# Fitting a nanobody to a plasmid stabilization protein

A surface that mixes greasy side chains with acidic ones poses an awkward problem for a binder. Covering the nonpolar parts releases water, but any charged or polar group buried along the way needs a new partner. This site, on a plasmid stabilization protein from Opitutae, had that mixture: leucines, valines and an isoleucine among glutamates and an aspartate, spread over helices and a strand with accessible backbone.

Target sequence: MGFEVILSAQAGRDLESIVRFLAQRNPAAAERLGNALIDDALSLADFPHRGGLLRERPGFRRIVHRPWFVILYRVDETRALVEIVRFWDARQDPAALAGLSLVQE

Starting nanobody: QVQLVESGGGLVQAGGSLRLSCAASGSIYIAGVMGWYRQAPGKQRELVAAIRLSSDANYADSVKGRFTLSRDNAKNTVYLQMNSLKPEDTAVYYCNVRNSREYWGQGTQVTVSS

Folding the sequences together gives this model.
Amino acid sequence: MGFEVILSAQAGRDLESIVRFLAQRNPAAAERLGNALIDDALSLADFPHRGGLLRERPGFRRIVHRPWFVILYRVDETRALVEIVRFWDARQDPAALAGLSLVQE
Amino acid sequence: QVQLVESGGGLVQAGGSLRLSCAASGSIYIAGVMGWYRQAPGKQRELVAAIRLSSDANYADSVKGRFTLSRDNAKNTVYLQMNSLKPEDTAVYYCNVRNSREYWGQGTQVTVSS
């Protein structure tokens, strides 16, 4: 039984910005990237706990869409929801990634 | 849970225009595909137009150039502008969202008189 995956407004804007930036140079690659990021986020419906917990943000988890896109999310067990909070390109904001230390391995 | 509310249907003469809207309930942002299907009596439900955040809108051949799909992400709403309507456009129009799950609206009737 899968969870329902939703995006925060900020996560939606993040995704639009990532795709728009690449689309200026390579529209086809931008479409593929956008679809892949969406699909990876939606896959959390089946495996909501596969991302590691964050130390600095209790209750939040992250996964990495290789090689450098971070998807920040949280799980609401009671409502069976996964909320995607952010997408970002770790190359564009390395300090954000450094502030997202995992609780453990 | 996502609920979809369609509006904007009705009766119009051939050559006229209608604008359908579909609002997704809650403060969620839909990353998946949003769009419209239609079903005329005795026919199968068919895609009219669909859009994903990462792609331009896609249209059925029968409506290209006449219908325009747009979205207002801040309101979680998609709009279908239907121009140059023909009697064959008469159908129930359903909002559809394919995210982690698939959601359907209850449908709105569009009737185009000759």
């Amino acid at each position: 039984m899968g969870f329902e995956v939703i995006l925060s407004a900020q996560a939606g804007r993040d995704l639009e910005s990532i795709v728009r930036f690449l689309a200026q140079r390579n529209p086809a690659a931008a479409e593929r990237l956008g679809n892949a990021l969406i699909d990876d986020a939606l896959s959390l419906a089946d495996f909501p706990h596969r991302g590691g917990l964050l130390r600095e943000r209790p209750g939040f988890r992250r996964i990495v869409h290789r090689p450098w896109f971070v998807i920040l999310y949280r799980v609401d067990e009671t409502r069976a929801l996964v909320e995607i909070v952010r997408f970002w390109d770790a190359r564009q904001d390395p300090a954000a990634l450094a502030g997202l230390s995992l609780v453990q391995e | 849970q996502v609920q979809l509310v369609e509006s904007g249907g009705g009766l119009v003469q051939a050559g006229g225009s209608l604008r359908l809207s579909c609002a997704a309930s809650g403060s969620i942002y839909i990353a998946g595909v949003m769009g419209w299907y239609r079903q005329a009596p005795g026919k199968q439900r068919e895609l009219v137009a669909a859009i994903r955040l990462s792609s331009d809108a896609n249209y059925a051949d029968s409506v290209k150039g006449r219908f325009t799909l747009s979205r207002d992400n801040a309101k979680n709403t998609v709009y279908l502008q239907m121009n140059s309507l023909k009697p064959e456009d008469t159908a129930v129009y359903y909002c559809n969202v394919r995210n982690s799950r698939e959601y359907w609206g209850q449908g709105t009737q569009v009737t185009v008189s000759s």

All the structures and binding effects here came from computation, not from experiment. Residues are numbered sequentially along each chain, without an antibody numbering scheme.

In the starting model, the nanobody's CDR1 loop lay near the target's Leu7 and Glu16, CDR2 faced the helix running through Glu31 and Asp39, and CDR3 followed the target's N-terminus. Each variant carried one mutation in the nanobody and was compared with the running best, initially the starting design.

1. Y103F, in CDR3, was predicted to weaken binding greatly. Tyr103 had hydrogen-bonded to the target's Glu4, and phenylalanine keeps the ring but lacks the hydroxyl needed to do so. The variant could not be placed reliably on the target, which suggested that this polar link helped hold the loop against the strand.

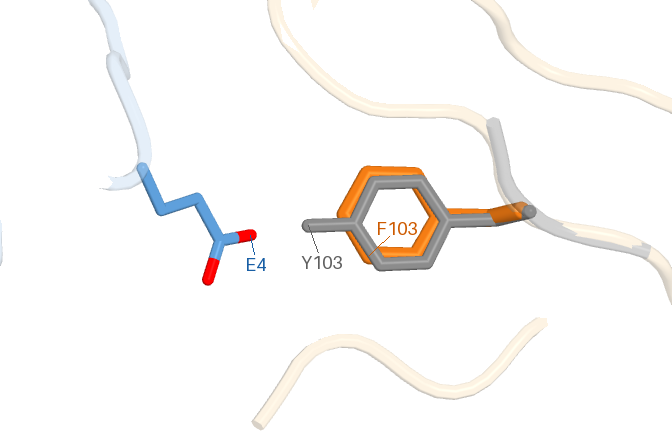
Y103F laid onto the earlier design's pose beside Glu4, with the old side chain gray, the new one orange and target residues blue. Here and below, any dashes link polar atoms that lie close in one sampled model; a bond that most other predictions lack is treated as absent in the text.

2. R101P, also in CDR3, brought a large predicted loss. Arg101 had donated a hydrogen bond to the backbone of the target's Gly2. Proline has no donor and restricts the backbone, and either property might have disturbed the loop. With no dependable model of the complex, the two could not be separated.

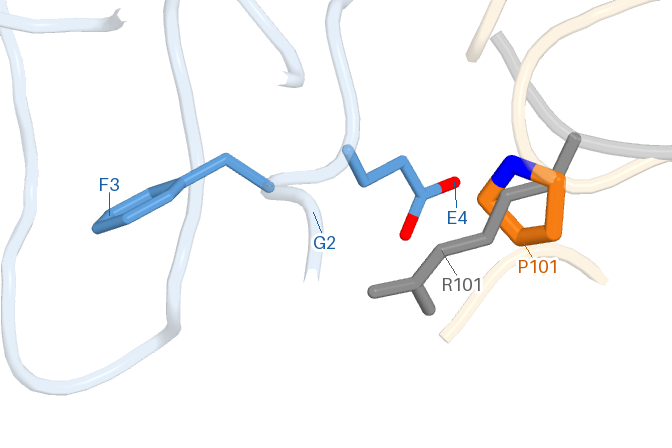
R101P laid onto the earlier design's pose, with the target's Gly2, Phe3 and Glu4.

3. A31L, in CDR1, left predicted binding about the same. Ala31 had rested against the target's Leu7, and leucine kept that contact while reaching Ile38 and Leu42. The patch accommodated a larger nonpolar group, but the extra contact earned nothing, so alanine stayed.

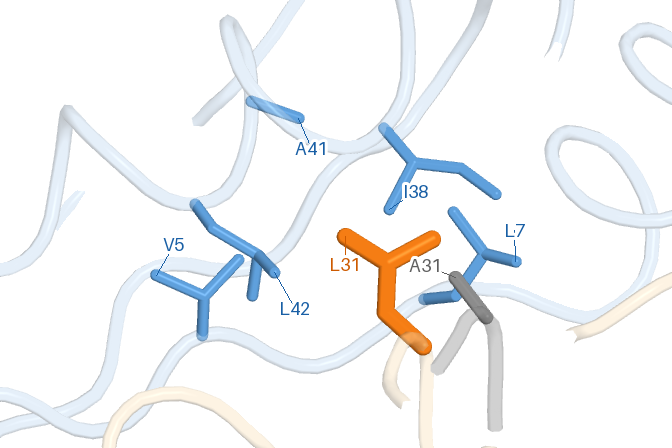
A31L among the target's Val5, Leu7, Ile38 and Leu42.

4. A31G was predicted to bind more weakly. Glycine removed the methyl group that had touched the target's Leu7, and the binding mode became uncertain. In this background, the loop may have depended on that small contact or on alanine's stiffer backbone.

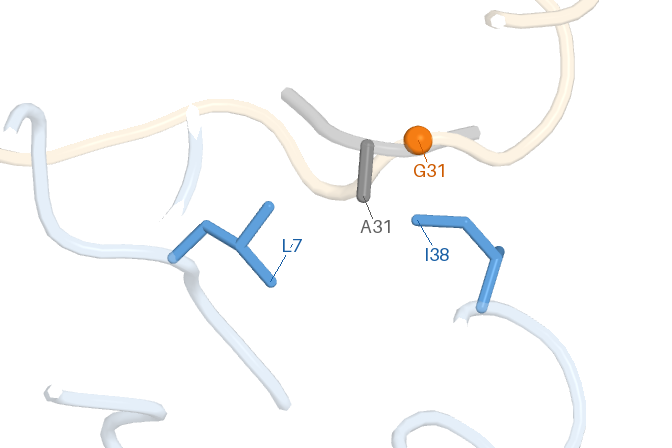
A31G near the target's Leu7 and Ile38.

5. S100P, in CDR3, made little difference to predicted binding. Ser100 had lain against the target's Val5 and hydrogen-bonded to its backbone, whereas proline touched Ala45. The nanobody's Ala31 moved from Leu7 to Val5, and the hydrogen bonds from Tyr29 to Glu16 and from Arg101 to Gly2 disappeared. New nonpolar contacts may have offset these losses, but serine was retained.

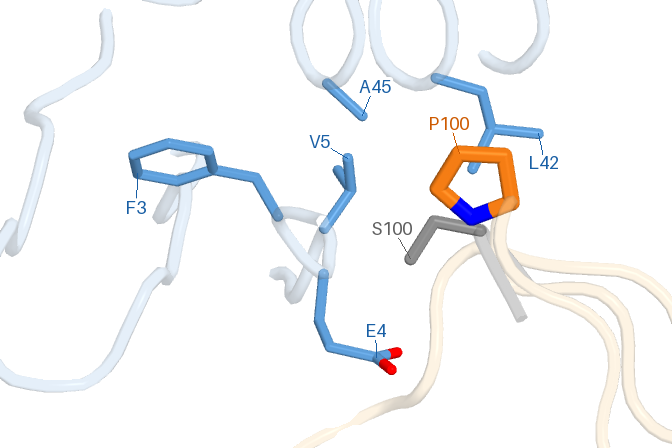
S100P with the target's Glu4, Val5, Leu42 and Ala45.

6. With S100W, the complex was predicted to be destabilized. Tryptophan replaced the small serine that had bonded to the target's Val5 backbone, and no convincing pose emerged. Since proline had given up the same bond without penalty, the bulk of the indole was the likelier problem.

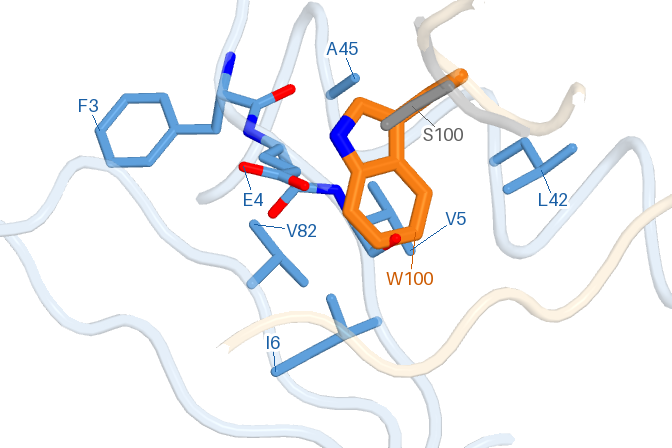
S100W laid onto the earlier design's pose, near the target's Phe3, Val5, Leu42 and Ala45.

7. L53I, in CDR2, produced no clear predicted gain or loss. Leu53 had only grazed the target's Leu15, while isoleucine settled against both Leu15 and Ile38. Either isomer seemed to suit this nonpolar spot between helices, and leucine remained.

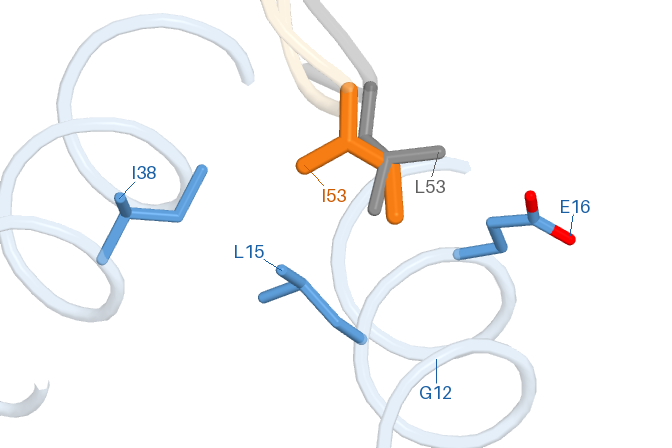
L53I beside the target's Leu15 and Ile38.

8. N99Q, in CDR3, was predicted to strengthen binding. Like Asn99, glutamine hydrogen-bonded to the target's Val5 backbone, but its extra methylene came with a new contact to Leu42. Elsewhere in the nanobody, Arg101 lay against Glu4 and formed a salt bridge with it, and Tyr29 drew closer to Glu16. The longer amide probably let the loop sit better without sacrificing its backbone bond. This variant became the running best.

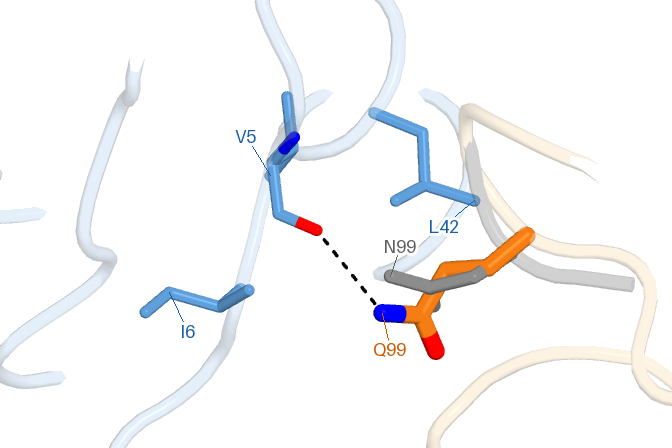
N99Q with the target's Val5, Ile6 and Leu42.

9. S54Y, in CDR2, was predicted to bind far more tightly. In the running best, Ser54 had merely brushed the target's Glu31. Tyrosine spread across Leu15, Val19, Glu31, Gly34 and Asn35, and its backbone hydrogen-bonded to Asn35. Because Gly34 has no side chain, it plausibly left room for a broad ring to lie close to the helix. The nanobody's Arg52 also gained contact with Asn35, and Ser100 with Glu4. Tyr54 joined Gln99 in the running best.

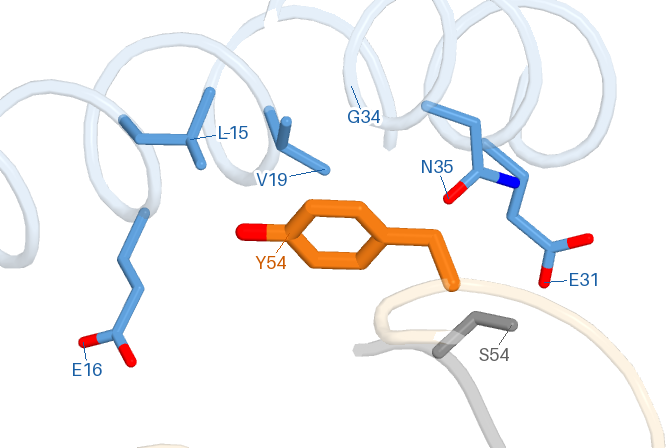
S54Y against the target's Leu15, Val19, Glu31, Gly34 and Asn35.

10. A31K was predicted to destabilize the complex severely. Ala31 had by now been touching the target's Leu7 and Ile38, but lysine found no lasting partner. The nanobody's Tyr29 also lost its close fit against Glu16, and Ser100 its contact with Glu4. As leucine had been tolerated earlier, a charge aimed at a nonpolar patch seemed a better explanation than size alone.

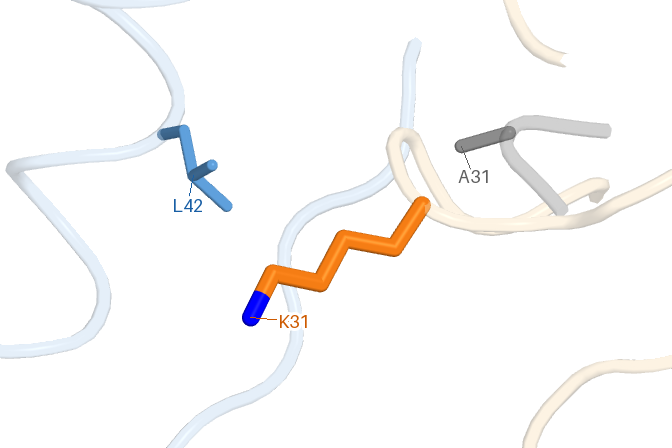
A31K near the target's Leu42, with the old binder laid onto the new pose.

11. A large predicted loss followed R52Q, in CDR2. Arg52 had lain along the target's Asn35 and formed a salt bridge with Asp39. Glutamine touched Glu31 instead, and the whole nanobody shifted. Its Ala31 left Leu7, Tyr54 lost the backbone bond to Asn35, and Ser100 left Glu4. The damage may have come from this rearrangement more than from the missing charge.

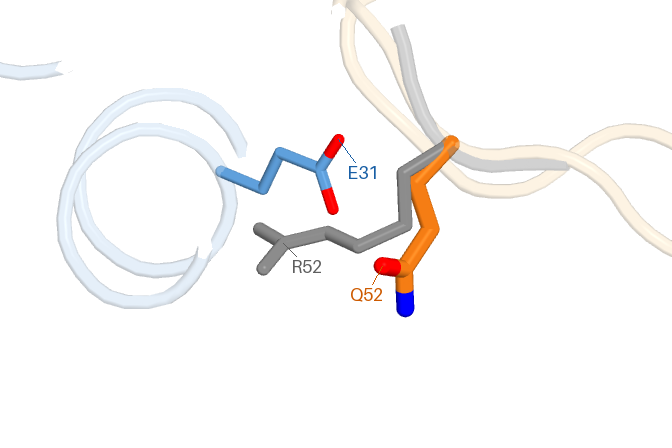
R52Q near the target's Glu31, with the old binder laid onto the new pose.

12. Y54V was predicted to weaken binding. Valine still touched the target's Val19, Glu31 and Gly34, but it gave up tyrosine's contacts with Leu15 and Asn35, including the backbone hydrogen bond. A new bond from the nanobody's Ser55 to Glu31 did not compensate. A short, branched side chain apparently covered too little of this surface.

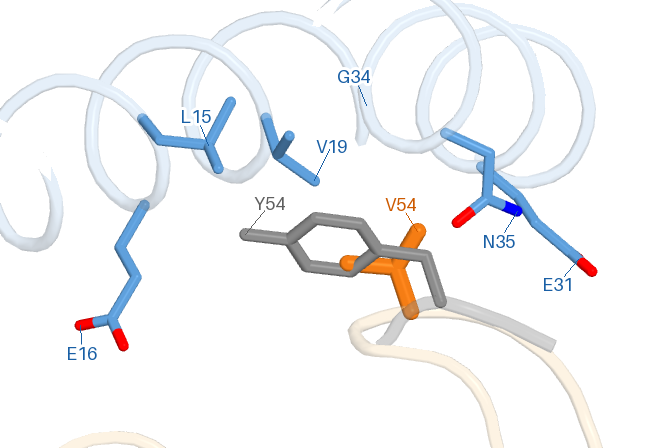
Y54V with the target's Leu15, Val19, Glu31, Gly34 and Asn35.

13. R52G left predicted binding essentially unchanged. Glycine had no stable contact with the target, so arginine's interactions with Asn35 and Asp39 were gone. The nanobody's Ser55 lost a hydrogen bond to Asn35 and Ser100 lost touch with Glu4, while Tyr54 reached Ile38. The salt bridge therefore looked dispensable, and glutamine's loss in variant 11 more likely reflected the shifted pose. Arginine was kept.

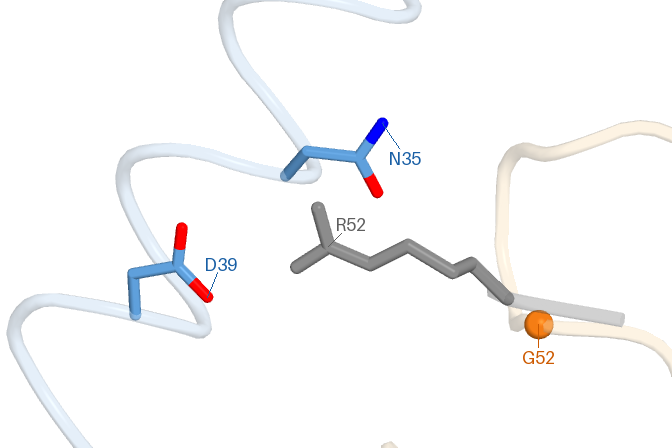
R52G beside the target's Asn35 and Asp39.

14. For Y29F, in CDR1, the prediction was about level with the running best. Phenylalanine preserved Tyr29's backbone-to-backbone hydrogen bond with the target's Leu7 and still lay against Leu7 and Gly12. It lost the contact and hydrogen bond with Glu16, but the nanobody's Tyr54 picked up both. The hydroxyl at position 29 thus seemed replaceable, at least with another donor nearby. Tyr29 stayed.

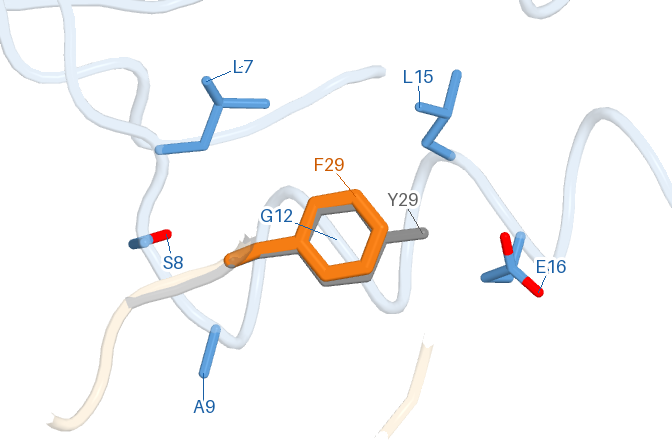
Y29F with the target's Leu7, Gly12 and Glu16.

15. Y29L was predicted to bind much more weakly. Leucine touched only the target's Leu7, losing Gly12, Glu16 and the backbone hydrogen bond. New contacts from the nanobody's Tyr54 to Ile38 and from Arg101 to the Gly2 backbone did not rescue it. The contrast with phenylalanine suggested that a flat ring over Gly12 helped position the CDR1 backbone for pairing with the strand.

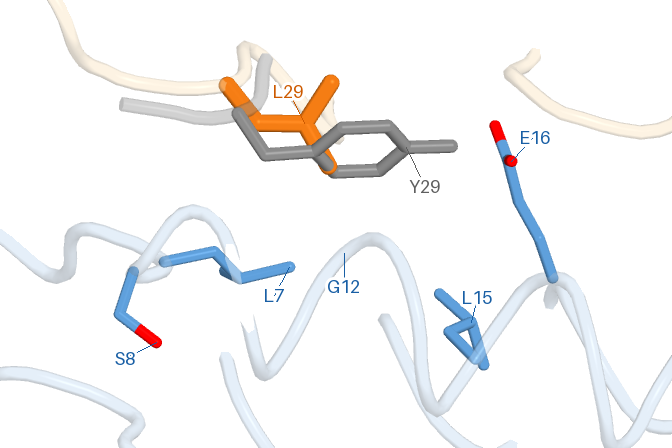
Y29L with the target's Leu7, Gly12 and Glu16.

16. A31G, this time alongside Gln99 and Tyr54, gave a predicted gain. Alanine had touched the target's Leu7 and Ile38, whereas glycine only skimmed Ile38, and the nanobody's Ser55 lost its hydrogen bond to Asn35. These contacts did not explain the improvement. The same mutation had been a predicted loss in variant 4, so perhaps flexibility helped only once the other loops were better anchored. Gly31 was carried forward in the new running best.

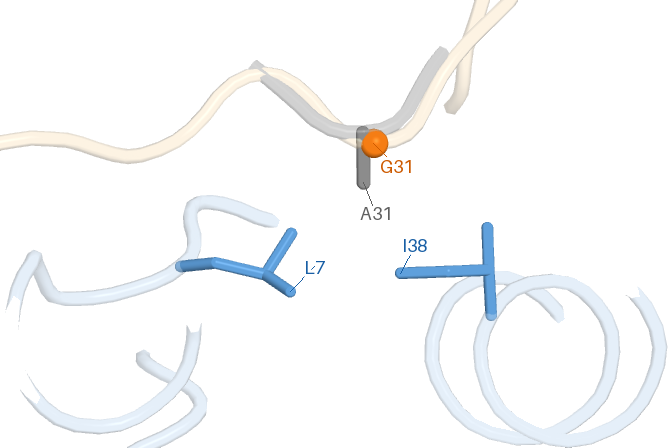
A31G in the Gln99 and Tyr54 background, near the target's Leu7 and Ile38.

17. R101L neither strengthened nor weakened predicted binding appreciably. Leucine lay against the target's Glu4 as arginine had, but without the salt bridge. An exposed ion pair often adds little, because both partners are already well solvated. This also hinted that proline's trouble in variant 2 had been its backbone constraint, although the background differed. Arg101 was retained.

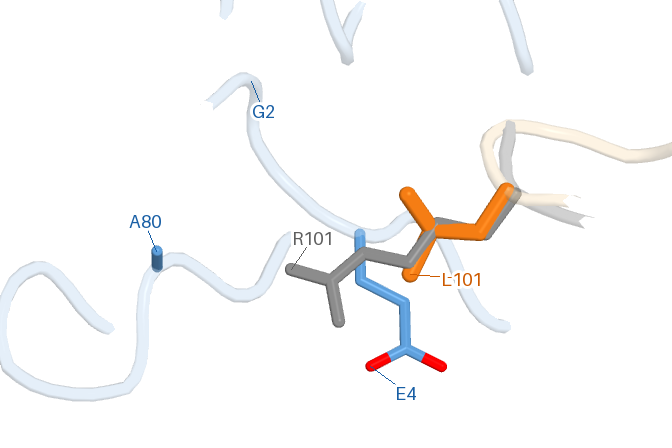
R101L with the target's Gly2, Glu4 and Ala80.

18. Y29T was predicted to weaken binding sharply. Tyr29 had covered the target's Leu7, Gly12 and Glu16 while hydrogen-bonding to Glu16 and the Leu7 backbone. With threonine, the nanobody's placement was unresolved. A hydroxyl on a short side chain was apparently no substitute for the ring, consistent with the phenylalanine and leucine variants.

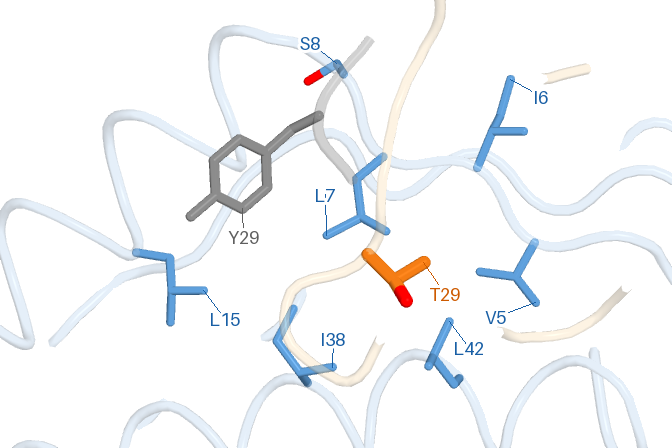
Y29T laid onto the earlier design's pose, near the target's Leu7, Ser8 and Leu15.

The best design overall was variant 16, which combined A31G, S54Y and N99Q. It was predicted to bind far more tightly than the starting nanobody, and its interface was modelled with confidence.

Final nanobody: QVQLVESGGGLVQAGGSLRLSCAASGSIYIGGVMGWYRQAPGKQRELVAAIRLYSDANYADSVKGRFTLSRDNAKNTVYLQMNSLKPEDTAVYYCNVRQSREYWGQGTQVTVSS

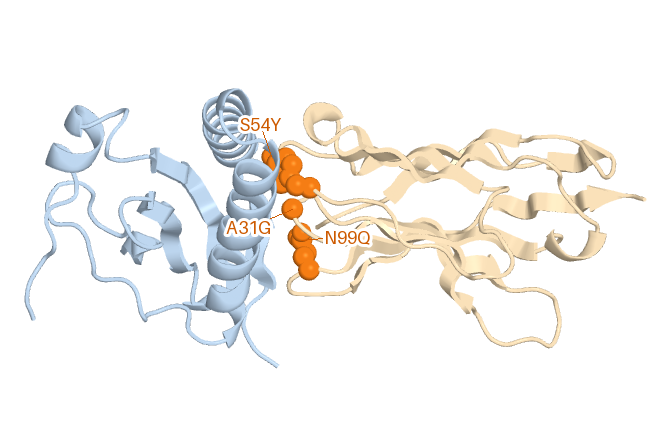
The final complex, with the target pale blue, the nanobody pale orange and the side chains that differ from the start as orange spheres.

For this target, the predictions favored aromatic rings where helix glycines left room for them. At nanobody position 29, tyrosine or phenylalanine covered the target's Gly12 and supported backbone pairing with Leu7, while leucine and threonine were large predicted losses. At position 54, tyrosine spanned Val19, Glu31, Gly34 and Asn35 and outperformed both serine and valine.

Along the target's strand, they favored well-placed hydrogen-bonding groups: glutamine at nanobody position 99 to reach both the Val5 backbone and Leu42, and the Tyr103 hydroxyl for Glu4. Position 100 suited a compact residue, serine or proline, and position 53 accepted leucine or isoleucine near Ile38. Position 31 did best uncharged, with glycine preferred only once Gln99 and Tyr54 were present.

The salt bridges from Arg52 and Arg101 remained in the final model, but each could be removed at little predicted cost, depending on the replacement. The substitutions to avoid were glutamine at 52, proline at 101, tryptophan at 100, phenylalanine at 103 and lysine at 31. Despite the site's acidic residues, the predictions favored close-fitting rings and hydrogen bonds to the strand over positive charge.